The target is the Toprim domain of the recombination protein RecR from Methylorubrum extorquens.

Target sequence: TTLVVVEDVSDLWALERSGAVKARYHVLGGVLSALDGVRPEHLTIARLVERAGEPGVKEIILALNATVDGQTTAHYVTESIKPFGLTVTRLAHGVP

Starting antibody, heavy and light variable domains, each numbered sequentially along its chain: VH: QVQLVESGGGLVKPGGSLRLSCVSSGFTISDNSMSWVRQAPGGGLEWVANILEYVNFKYYVDSVKGRFTSSRDNTKNSLFLQLNSLRAEDTGIYYCTRGFGKDYNWGQGTLVTVSS VL: DVVLTQSPLSLPVILGQPASISCRSSQSLVNSNGKKYLNWFQQRPGQSPRRLIYKGSNRDSGVPERFSGSGSGTDFTLEISRVEAEDVGIYYCMQALLLPLTFGQGTKVEIK

In silico complex, binder last:
């Protein structure tokens, strides 16, 4: 199965409306941000790591913005789930 | 209280190399996005390298990619910039900076001159 | 890359009078979350740059109230309500939305 990681609930709704394929979603609740003081413990990353380790999960799709903060978050998550050997795909959204 | 001190600048010929150092006190480098910014003789500022917080991901502007390499030594709370294959247009003052976030600090800069 | 264009590039000012510097971005610096990823820096003669304004309009600690930032989208402004002698220097806008981080060309402020 595929687990699609999004920044917030509005992204989930946008993807749900456009998708024909069933996907499980994980909402981080934000992105790592030096400007806003958002650290890894402020996001649901620990829960994501647990979910990524569940049986049957083979792919993680990171649907995060291509901003500095989104890239930081995508890289952090990728490193955090690396031991599971999953296929990790980063979606490259256009200019915000 | 917070301090960033750069060193390692100097005069080199085109094609030469330098290694710049930045020593941090008052905060932990590994927990912060760190950057190298250079200022050309005409005053223009150019962000040349970023090392993202919490990860070992590094971004370089195209003009220096493949020639410059930044790294951290967390045991020395230090940031480094290896400058290789230097060109005249690399001449400038190189600053070490603490990210671009709410906690923002600059060093005093170290001068790099690339001239025949 | 995001290009930031400052206007004017040279700004002679009179002590006690207002001054205004414009920064135009080649693309919006407002993210979907409403945050403005535009900062302003001051570099006094012989000194390192110092940040004045972050996220469009927030003054850094210790920055006098005479400095204010405004704008959204692609157009941002730094205003000095009453110029003082210590305000001489070069002012830069800087965007923190996309890599590479980029600066405007700078605006040199000097007293007439």
């Amino acid at each position: 199965t595929t687990l699609v990681v999004v920044e917030d609930v509005s992204d989930l709704w946008a993807l749900e409306r456009s998708g024909a394929v069933k996907a499980r979603y994980h909402v981080l609740g934000g992105v790592l941000s030096a400007l806003d003081g958002v650290r890894p413990e402020h996001l649901t990353i620990a829960r994501l790591v647990e979910r990524a380790g569940e049986p049957g999960v083979k792919e993680i799709i990171l649907a995060l913005n291509a901003t500095v903060d989104g890239q930081t978050t995508a890289h952090y998550v990728t490193e955090s789930i690396k031991p599971f050997g999953l296929t990790v795909t980063r979606l490259a959204h256009g200019v915000p | 209280q917070v301090q960033l001190v750069e060193s390692g600048g100097g005069l080199v010929k085109p094609g030469g190399s330098l290694r710049l150092s930045c020593v941090s006190s008052g905060f932990t480098i590994s927990d912060n996005s760190m950057s190298w910014v250079r200022q050309a003789p005409g005053g223009g500022l150019e962000w040349v390298a970023n090392i993202l917080e919490y990860v070992n991901f590094k971004y370089y502007v195209d003009s220096v990619k493949g020639r410059f390499t930044s790294s951290r030594d967390n045991t020395k709370n230090s940031l480094f910039l290896q400058l290789n294959s230097l060109r005249a247009e690399d001449t400038g003052i190189y600053y070490c900076t603490r990210g671009f976030g709410k906690d923002y600090n600059w060093g005093q800069g170290t001068l790099v001159t690339v001239s025949s | 890359d995001v290009v930031l264009t400052q206007s004017p590039l040279s700004l002679p000012v009179i002590l006690g009078q207002p001054a205004s510097i414009s920064c135009r971005s080649s693309q919006s610096l407002v993210n979907s979350n409403g945050k403005k990823y535009l900062n302003w820096f001051q570099q006094r003669p012989g000194q390192s740059p110092r940040r004045l304004i972050y996220k469009g309009s927030n003054r850094d600690s210790g920055v006098p109230e005479r400095f204010s930032g405004s704008g959204s989208g692609t157009d941002f402004t730094l205003e000095i309500s009453r110029v003082e002698a210590e305000d001489v220097g070069i002012y830069y806008c800087m965007q923190a939305l996309l890599l590479p981080l980029t600066f405007g060309q700078g605006t040199k402020v000097e007293i007439k």

Structures and outcomes alike were computed here, and no binding effect described below has been measured.

The first variant carried two heavy-chain replacements, Y54F in CDR-H2 and F100Y in CDR-H3. The pair was favored by the calculation over the starting design, so it became the best design so far. Heavy Y54 had hydrogen-bonded to the target's R39 while lying against R39, P40 and Y76. F54 gave up the hydrogen bond but kept all three packing contacts. Heavy F100 had only grazed the target's L35 and V68, whereas Y100 settled against A34. The new contact at 100 may have repaid the lost hydrogen bond, but the two replacements were not separated.

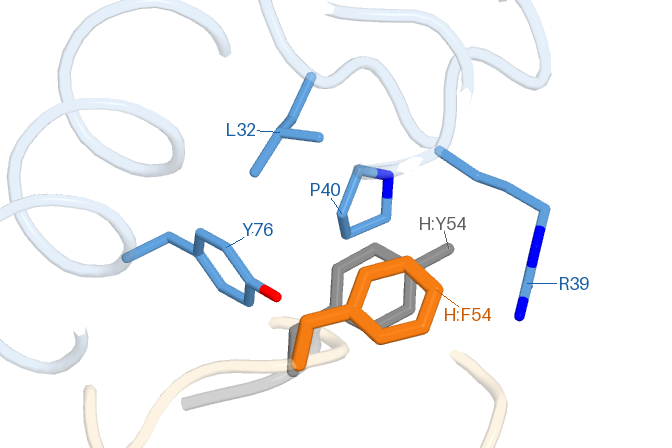
Close-up of heavy Y54F with the target's L32, R39, P40 and Y76; the old side chain is gray, the new one orange and the target blue. Only one of the repeated predictions is pictured each time, with dashes for its possible hydrogen bonds; the description keeps to bonds found in a majority of the models.

The next variant combined heavy L52I in CDR-H2 with light L98V and L99F in CDR-L3. It underperformed in silico, and the best design so far was kept. Heavy I52 still packed on the target's T72, and light F99 still packed on V68. The clearest local loss was at light 98, where leucine had packed on T67 and valine only brushed A66 and V68. Elsewhere, heavy V55 lost H75, heavy F54 exchanged Y76 for A34, and light Y37 came away from L35. Valine's smaller side chain may simply have filled less space, though three replacements were in play.

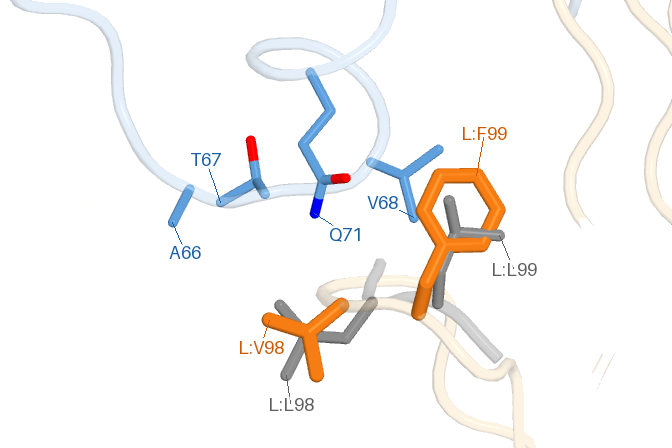
Close-up of light L99F and L98V with the target's A66, T67, V68 and Q71.

Three heavy-chain replacements came together in the next variant: S33R in CDR-H1, L52Y in CDR-H2 and Y100K in CDR-H3. The calculation strongly disfavored it, and nothing was carried forward. In the best design so far, S33 sat loosely near the target's A34, L52 packed on T72 and Y100 packed on A34. The variant could not be placed reliably on the target, so its new contacts cannot be read. One plausible problem is that R33 and K100 brought two positive charges close to A34, a small neutral residue with no charge to answer them.

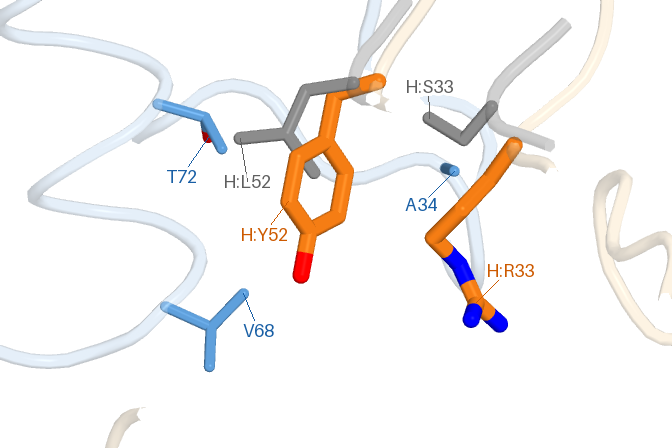
Close-up of heavy L52Y and S33R with the target's A34, V68 and T72.

Heavy F54N was then paired with light L98F. This variant fell far behind in silico and was set aside. Heavy F54 had been lying across the target's R39, P40 and Y76, and light L98 against T67. Again the model offered no dependable placement, so the fate of each contact is unknown. Asparagine is smaller and polar, and probably could not replace the broad nonpolar surface of phenylalanine, but the light-chain change may have contributed.

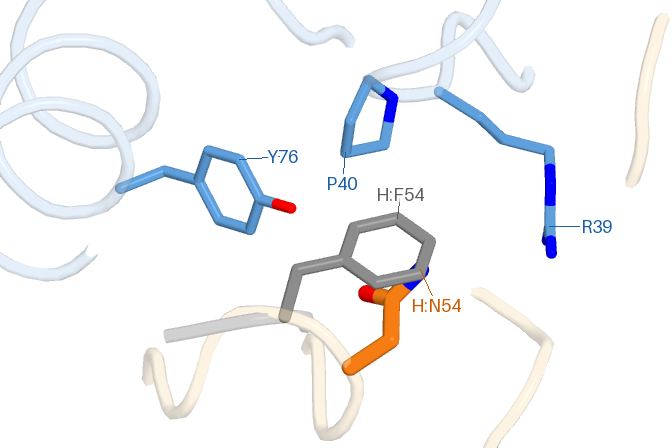
Close-up of heavy F54N with the target's R39, P40 and Y76.

Heavy F57L in CDR-H2 and heavy Y100F in CDR-H3 made up the next variant. It outperformed in silico and became the best design so far. F57 had packed on the target's H75 alone; L57 reached both T72 and H75. At 100, tyrosine had touched A34, while phenylalanine packed on A34, G37 and R39. The surroundings rearranged too: heavy D31 gained a backbone hydrogen bond to R39, F54 moved from P40 and Y76 to A34, and V55 moved from H75 to L32. Phenylalanine had also occupied position 100 in the starting design, where it made little contact, so its value seems to depend on its neighbors.

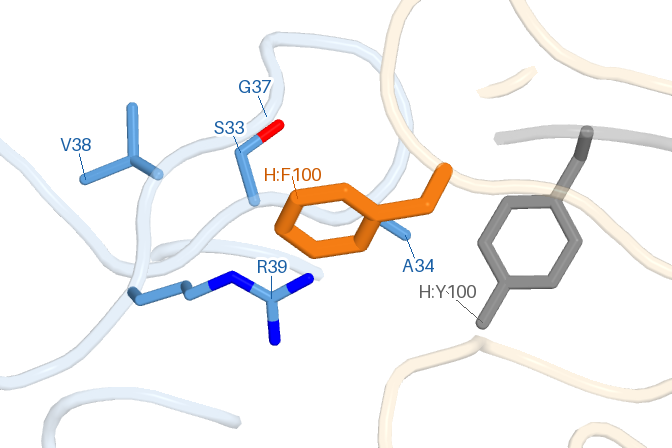
Close-up of heavy Y100F with the target's S33, A34, G37, V38 and R39, the old binder laid onto the new pose.

Heavy Y59T, in CDR-H2, was tried with light L99T, in CDR-L3. The variant was heavily disfavored by the calculation, leaving the best design so far in place. Y59 had hydrogen-bonded to the target's T72, both to the residue itself and to its backbone, and had packed on H75. T59 kept no steady contact. Light L99 had packed on V68, but T99 only skimmed V68 and Q71. Light Y37 also lost a hydrogen bond to D36, and heavy F54 and V55 lost A34 and L32. Threonine is much smaller than tyrosine and has no aromatic ring, which may explain the emptied site at 59.

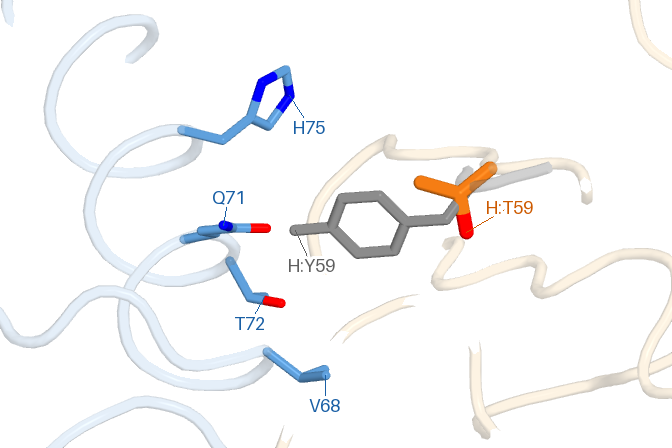
Close-up of heavy Y59T with the target's V68, Q71, T72 and H75.

Two light-chain CDR-L1 replacements followed, S32T and Y37N. Together they underperformed by a wide margin in silico, and neither was kept. S32 had hydrogen-bonded to the target's N65, and Y37 had packed on L35 and D36 while hydrogen-bonding to D36. Both residues lost steady contact as the whole pose shifted. Light K35 picked up a salt bridge with D69, but heavy D31 lost its backbone hydrogen bond to R39. Asparagine lacks tyrosine's aromatic ring, a likely handicap beside L35, although the shift itself may have broken some contacts.

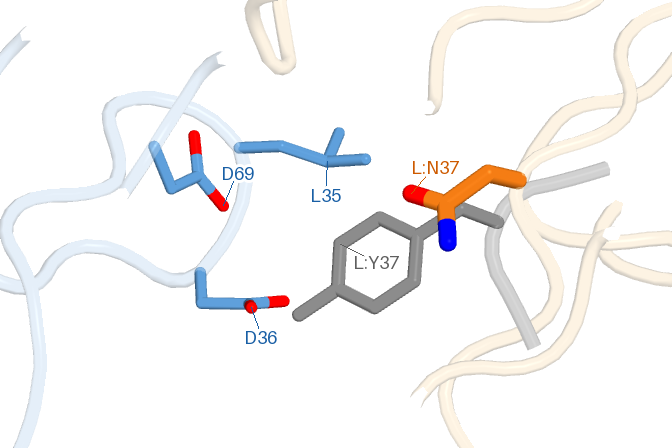
Close-up of light Y37N with the target's L35, D36 and D69.

The next variant joined light G34P in CDR-L1 to light L98Q in CDR-L3. The calculation disfavored it strongly, and the best design so far stood. G34 had made no steady contact with the target, while L98 had packed on T67. No trustworthy placement emerged, so the contacts cannot show which replacement did the harm. Proline is far more rigid than glycine and may have disturbed the loop even without touching the target.

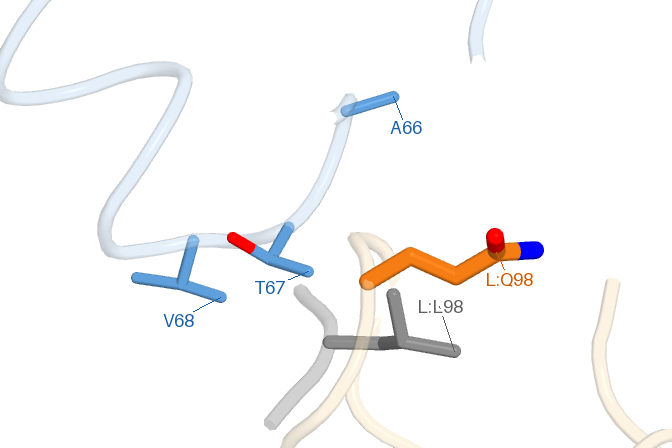
Close-up of light L98Q with the target's A66, T67 and V68.

Heavy S33K in CDR-H1 was combined with heavy G101I in CDR-H3. This variant underperformed in silico, though less severely than the one before, and was not carried forward. K33 packed on the target's L35, where S33 had only hovered near A34. I101 kept the backbone-to-backbone hydrogen bond with A34 and added packing on G37. Heavy D31 now formed a salt bridge with R39 in place of its backbone hydrogen bond, and the side chain of heavy E53 hydrogen-bonded to the backbone of A34. Against this, F54 lost A34 and V55 lost L32. On balance the contacts do not explain the poorer result.

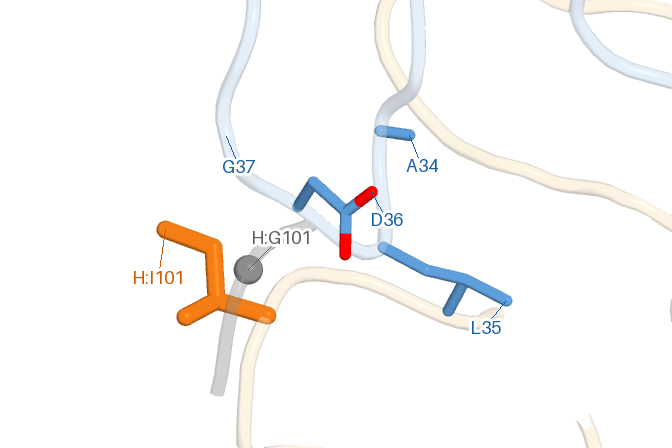
Close-up of heavy G101I with the target's A34, L35, D36 and G37.

Heavy F100W, in CDR-H3, was next tested alongside light S32T, in CDR-L1. The calculation ranked this variant about level with the best design so far, which was therefore retained. W100 kept the packing of F100 on the target's A34, G37 and R39 and added V38. Light T32 preserved the hydrogen bond to N65. Small losses appeared elsewhere, with heavy Y59 leaving H75 and light L98 leaving T67. Tryptophan, like phenylalanine, is large and aromatic, which may be why this site accommodated it.

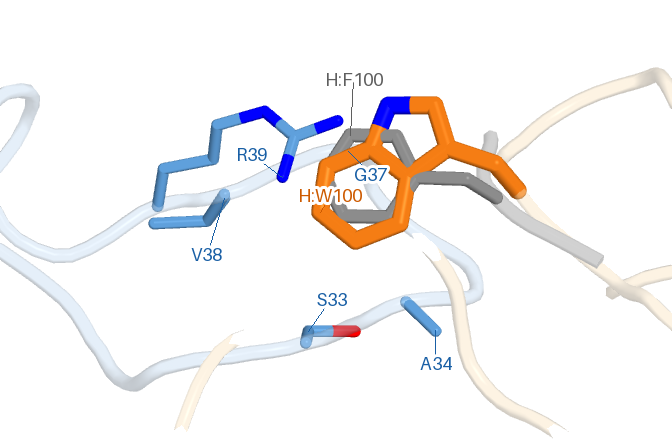
Close-up of heavy F100W with the target's S33, A34, G37, V38 and R39.

Heavy F100Y then took the place of tryptophan, again with light S32T. The variant ranked far below the best design so far in silico, so F100 and S32 both remained. F100 had packed on the target's A34, G37 and R39, and S32 had hydrogen-bonded to N65; with no reliable placement, neither contact could be followed. Because T32 had been tolerated beside W100, suspicion falls on Y100. Its added polar hydroxyl may have suited this packed site poorly, yet Y100 had been part of an earlier improvement, when position 57 held phenylalanine instead of leucine.

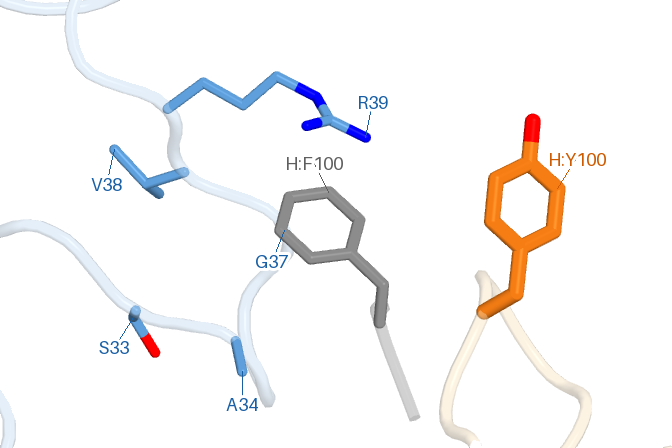
Close-up of heavy F100Y with the target's S33, A34, G37, V38 and R39, the variant laid onto the earlier design's pose.

The same heavy F100Y was tried with a different partner, light A96Q in CDR-L3. This variant too was disfavored by a large margin, and the best design so far was unchanged. Here the placement could be read: Y100 packed only on the target's G37, losing A34 and R39. Light Q96 packed on L35, where A96 had made only a passing contact. Heavy D31 gained a salt bridge with R39, and E53 gained a hydrogen bond to the backbone of A34, but these did not rescue the variant. The narrower contact of Y100 fits the idea that its hydroxyl was unwelcome in this context.

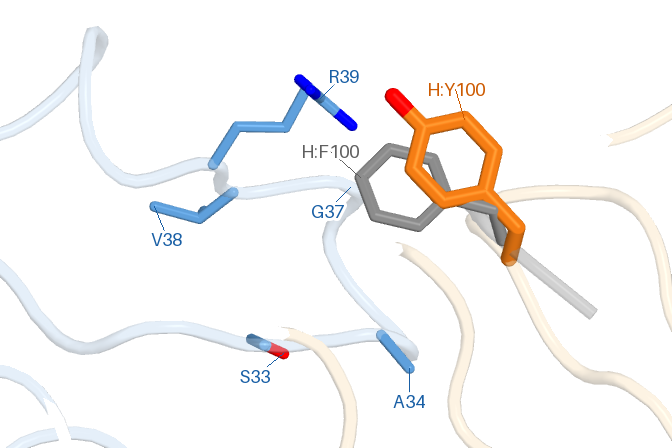
Close-up of heavy F100Y with the target's S33, A34, G37, V38 and R39.

Heavy F54I in CDR-H2 was paired with light L99G in CDR-L3. The calculation placed the variant far below the best design so far, which kept both original residues. F54 had packed on the target's A34; I54 turned to R39 and P40 instead. Light L99 had packed on V68, and G99 barely reached it. Heavy V55 also lost L32 and P40, and Y59 lost its hydrogen bond to the backbone of T72. Glycine has no side chain to fill the space left by leucine, a probable part of the loss, though not one that can be separated from F54I.

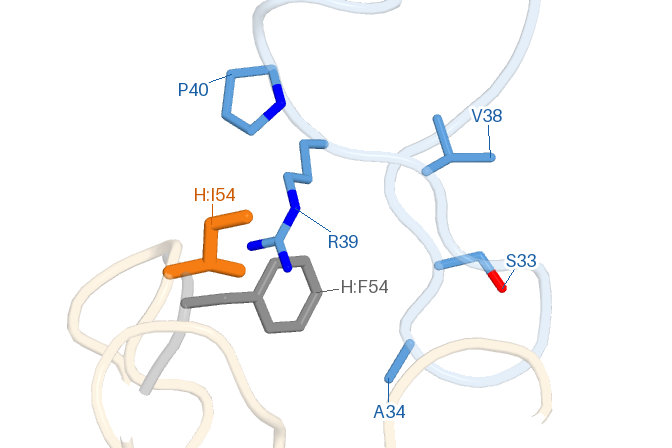
Close-up of heavy F54I with the target's S33, A34, V38, R39 and P40.

Three heavy-chain replacements came next: L52Q and L57F in CDR-H2, and G99Q in CDR-H3. The variant was favored by the calculation and became the best design so far. Q52 kept its packing on the target's T72 and added a hydrogen bond to it. F57 packed on Q71 as well as T72 and H75. Q99 packed on A34, which G99 had barely met. Nearby, D31 formed a salt bridge with R39, and E53 both packed on A34 and hydrogen-bonded to its backbone, while F54 left A34 and V55 left L32. Glutamine's polar group plausibly suits T72 better than leucine did, but the three replacements share the credit.

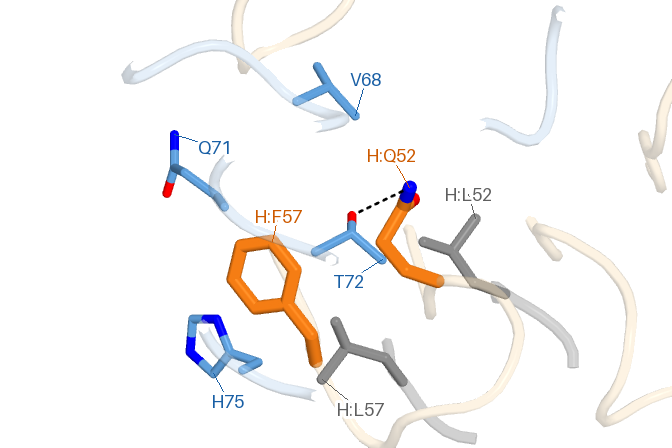
Close-up of heavy L57F and L52Q with the target's V68, Q71, T72 and H75.

Neighboring CDR-H2 residues changed together in the next variant, heavy F54I and heavy V55S. It underperformed badly in silico, and the best design so far kept F54 and V55. F54 had packed on the target's R39, P40 and Y76, but I54 held only P40. V55 had packed on H75 and Y76; S55 kept Y76 and made a backbone hydrogen bond to H75. Q52 lost its hydrogen bond to T72, and E53 lost its contacts with A34. Two smaller side chains probably covered this patch less fully.

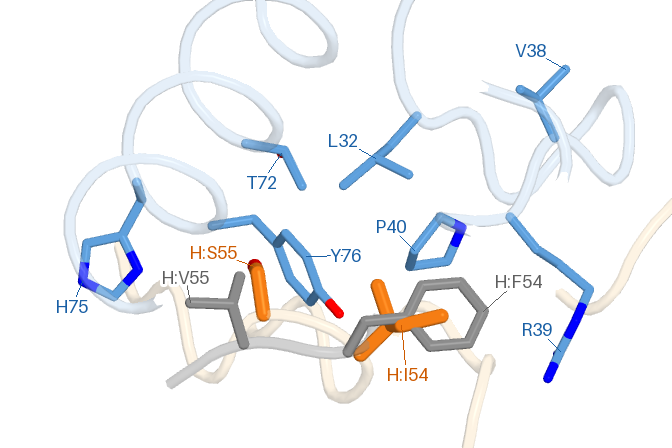
Close-up of heavy F54I and V55S with the target's L32, V38, R39, P40, T72, H75 and Y76.

Heavy F54W was then combined with light L97Q in CDR-L3. The pair was disfavored by the calculation, and the best design so far was retained. W54 kept the target's R39, P40 and Y76 and added L32, so its own contacts show no deficit. Light Q97 preserved the backbone-to-backbone hydrogen bond with V68 but lost the packing of L97 on T67, and heavy D31 lost its salt bridge with R39. Polar glutamine may have been a poorer packing partner than leucine, though tryptophan cannot be cleared of blame.

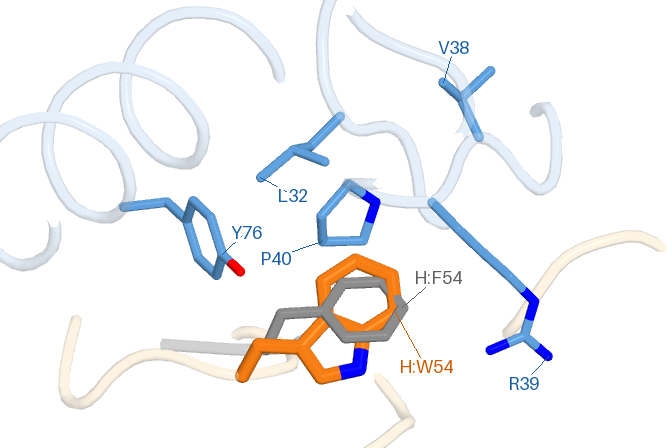
Close-up of heavy F54W with the target's L32, V38, R39, P40 and Y76.

Another variant brought together heavy F100S in CDR-H3 and light L99A in CDR-L3. It fell far short in silico, and neither replacement was adopted. F100 had packed on the target's A34, G37, V38 and R39, while S100 only touched the edge of A34. Light A99 likewise made just slight contact with V68, where L99 had packed. Heavy F57 also lost T72. Both replacements removed nonpolar bulk, a likely common cause.

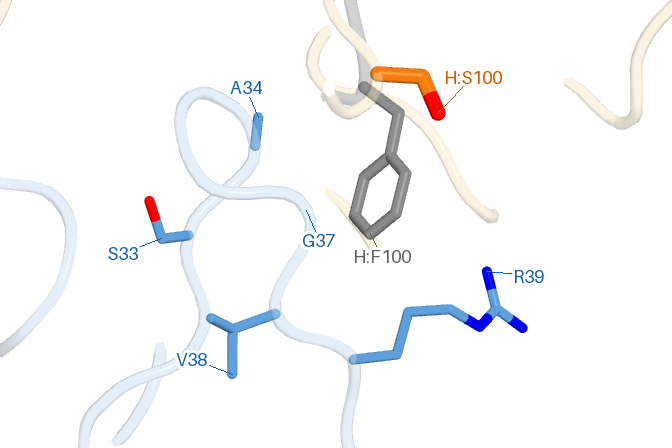
Close-up of heavy F100S with the target's S33, A34, G37, V38 and R39.

The overall best was therefore the variant that introduced Q52, F57 and Q99. Compared with the starting antibody, it carried heavy L52Q, Y54F and G99Q, with positions 57 and 100 back to phenylalanine, and it was computed to be far better than the start.

Final design: VH: QVQLVESGGGLVKPGGSLRLSCVSSGFTISDNSMSWVRQAPGGGLEWVANIQEFVNFKYYVDSVKGRFTSSRDNTKNSLFLQLNSLRAEDTGIYYCTRQFGKDYNWGQGTLVTVSS VL: DVVLTQSPLSLPVILGQPASISCRSSQSLVNSNGKKYLNWFQQRPGQSPRRLIYKGSNRDSGVPERFSGSGSGTDFTLEISRVEAEDVGIYYCMQALLLPLTFGQGTKVEIK

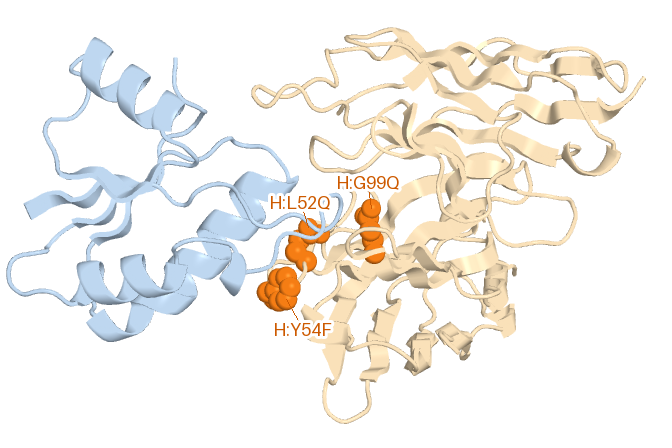
The whole final complex, with the target pale blue, the binder pale orange and the side chains that differ from the start shown as orange spheres.

Against this target, the predictions favor a heavy chain with broad aromatic packing. Position 54 did best with phenylalanine against the target's R39, P40 and Y76; asparagine, isoleucine and tryptophan each appeared in losing pairs. Position 100 wants a large aromatic: phenylalanine and tryptophan ranked about level, while serine and lysine came with large losses and tyrosine depended on context. At 57, both leucine and phenylalanine appeared in improvements, so a nonpolar side chain of good size seems to be the need near T72 and H75.

Polar groups are favored where they have a partner. Heavy Q52 can pair with T72, Y59 is worth keeping for its contacts with T72 and H75, and Q99 offers packing on A34. D31 and E53 can add contacts with R39 and A34, though those contacts also appeared in variants that lost. Arginine or lysine at heavy 33 is best avoided, with the caution that neither was tested alone.

On the light chain, the safest predicted choice is to keep leucine at 97, 98 and 99, facing T67 and V68. Every replacement tried there belonged to a losing variant, though always with partners. Y37 is worth keeping beside L35, and position 32 seems to accept serine or threonine. K35 and K55 form salt bridges with D36 in the final model and were never varied. Proline at 34 is a risk. The broad lesson is to fill the nonpolar patches, give polar side chains a partner, and test promising replacements singly before crediting any one of them.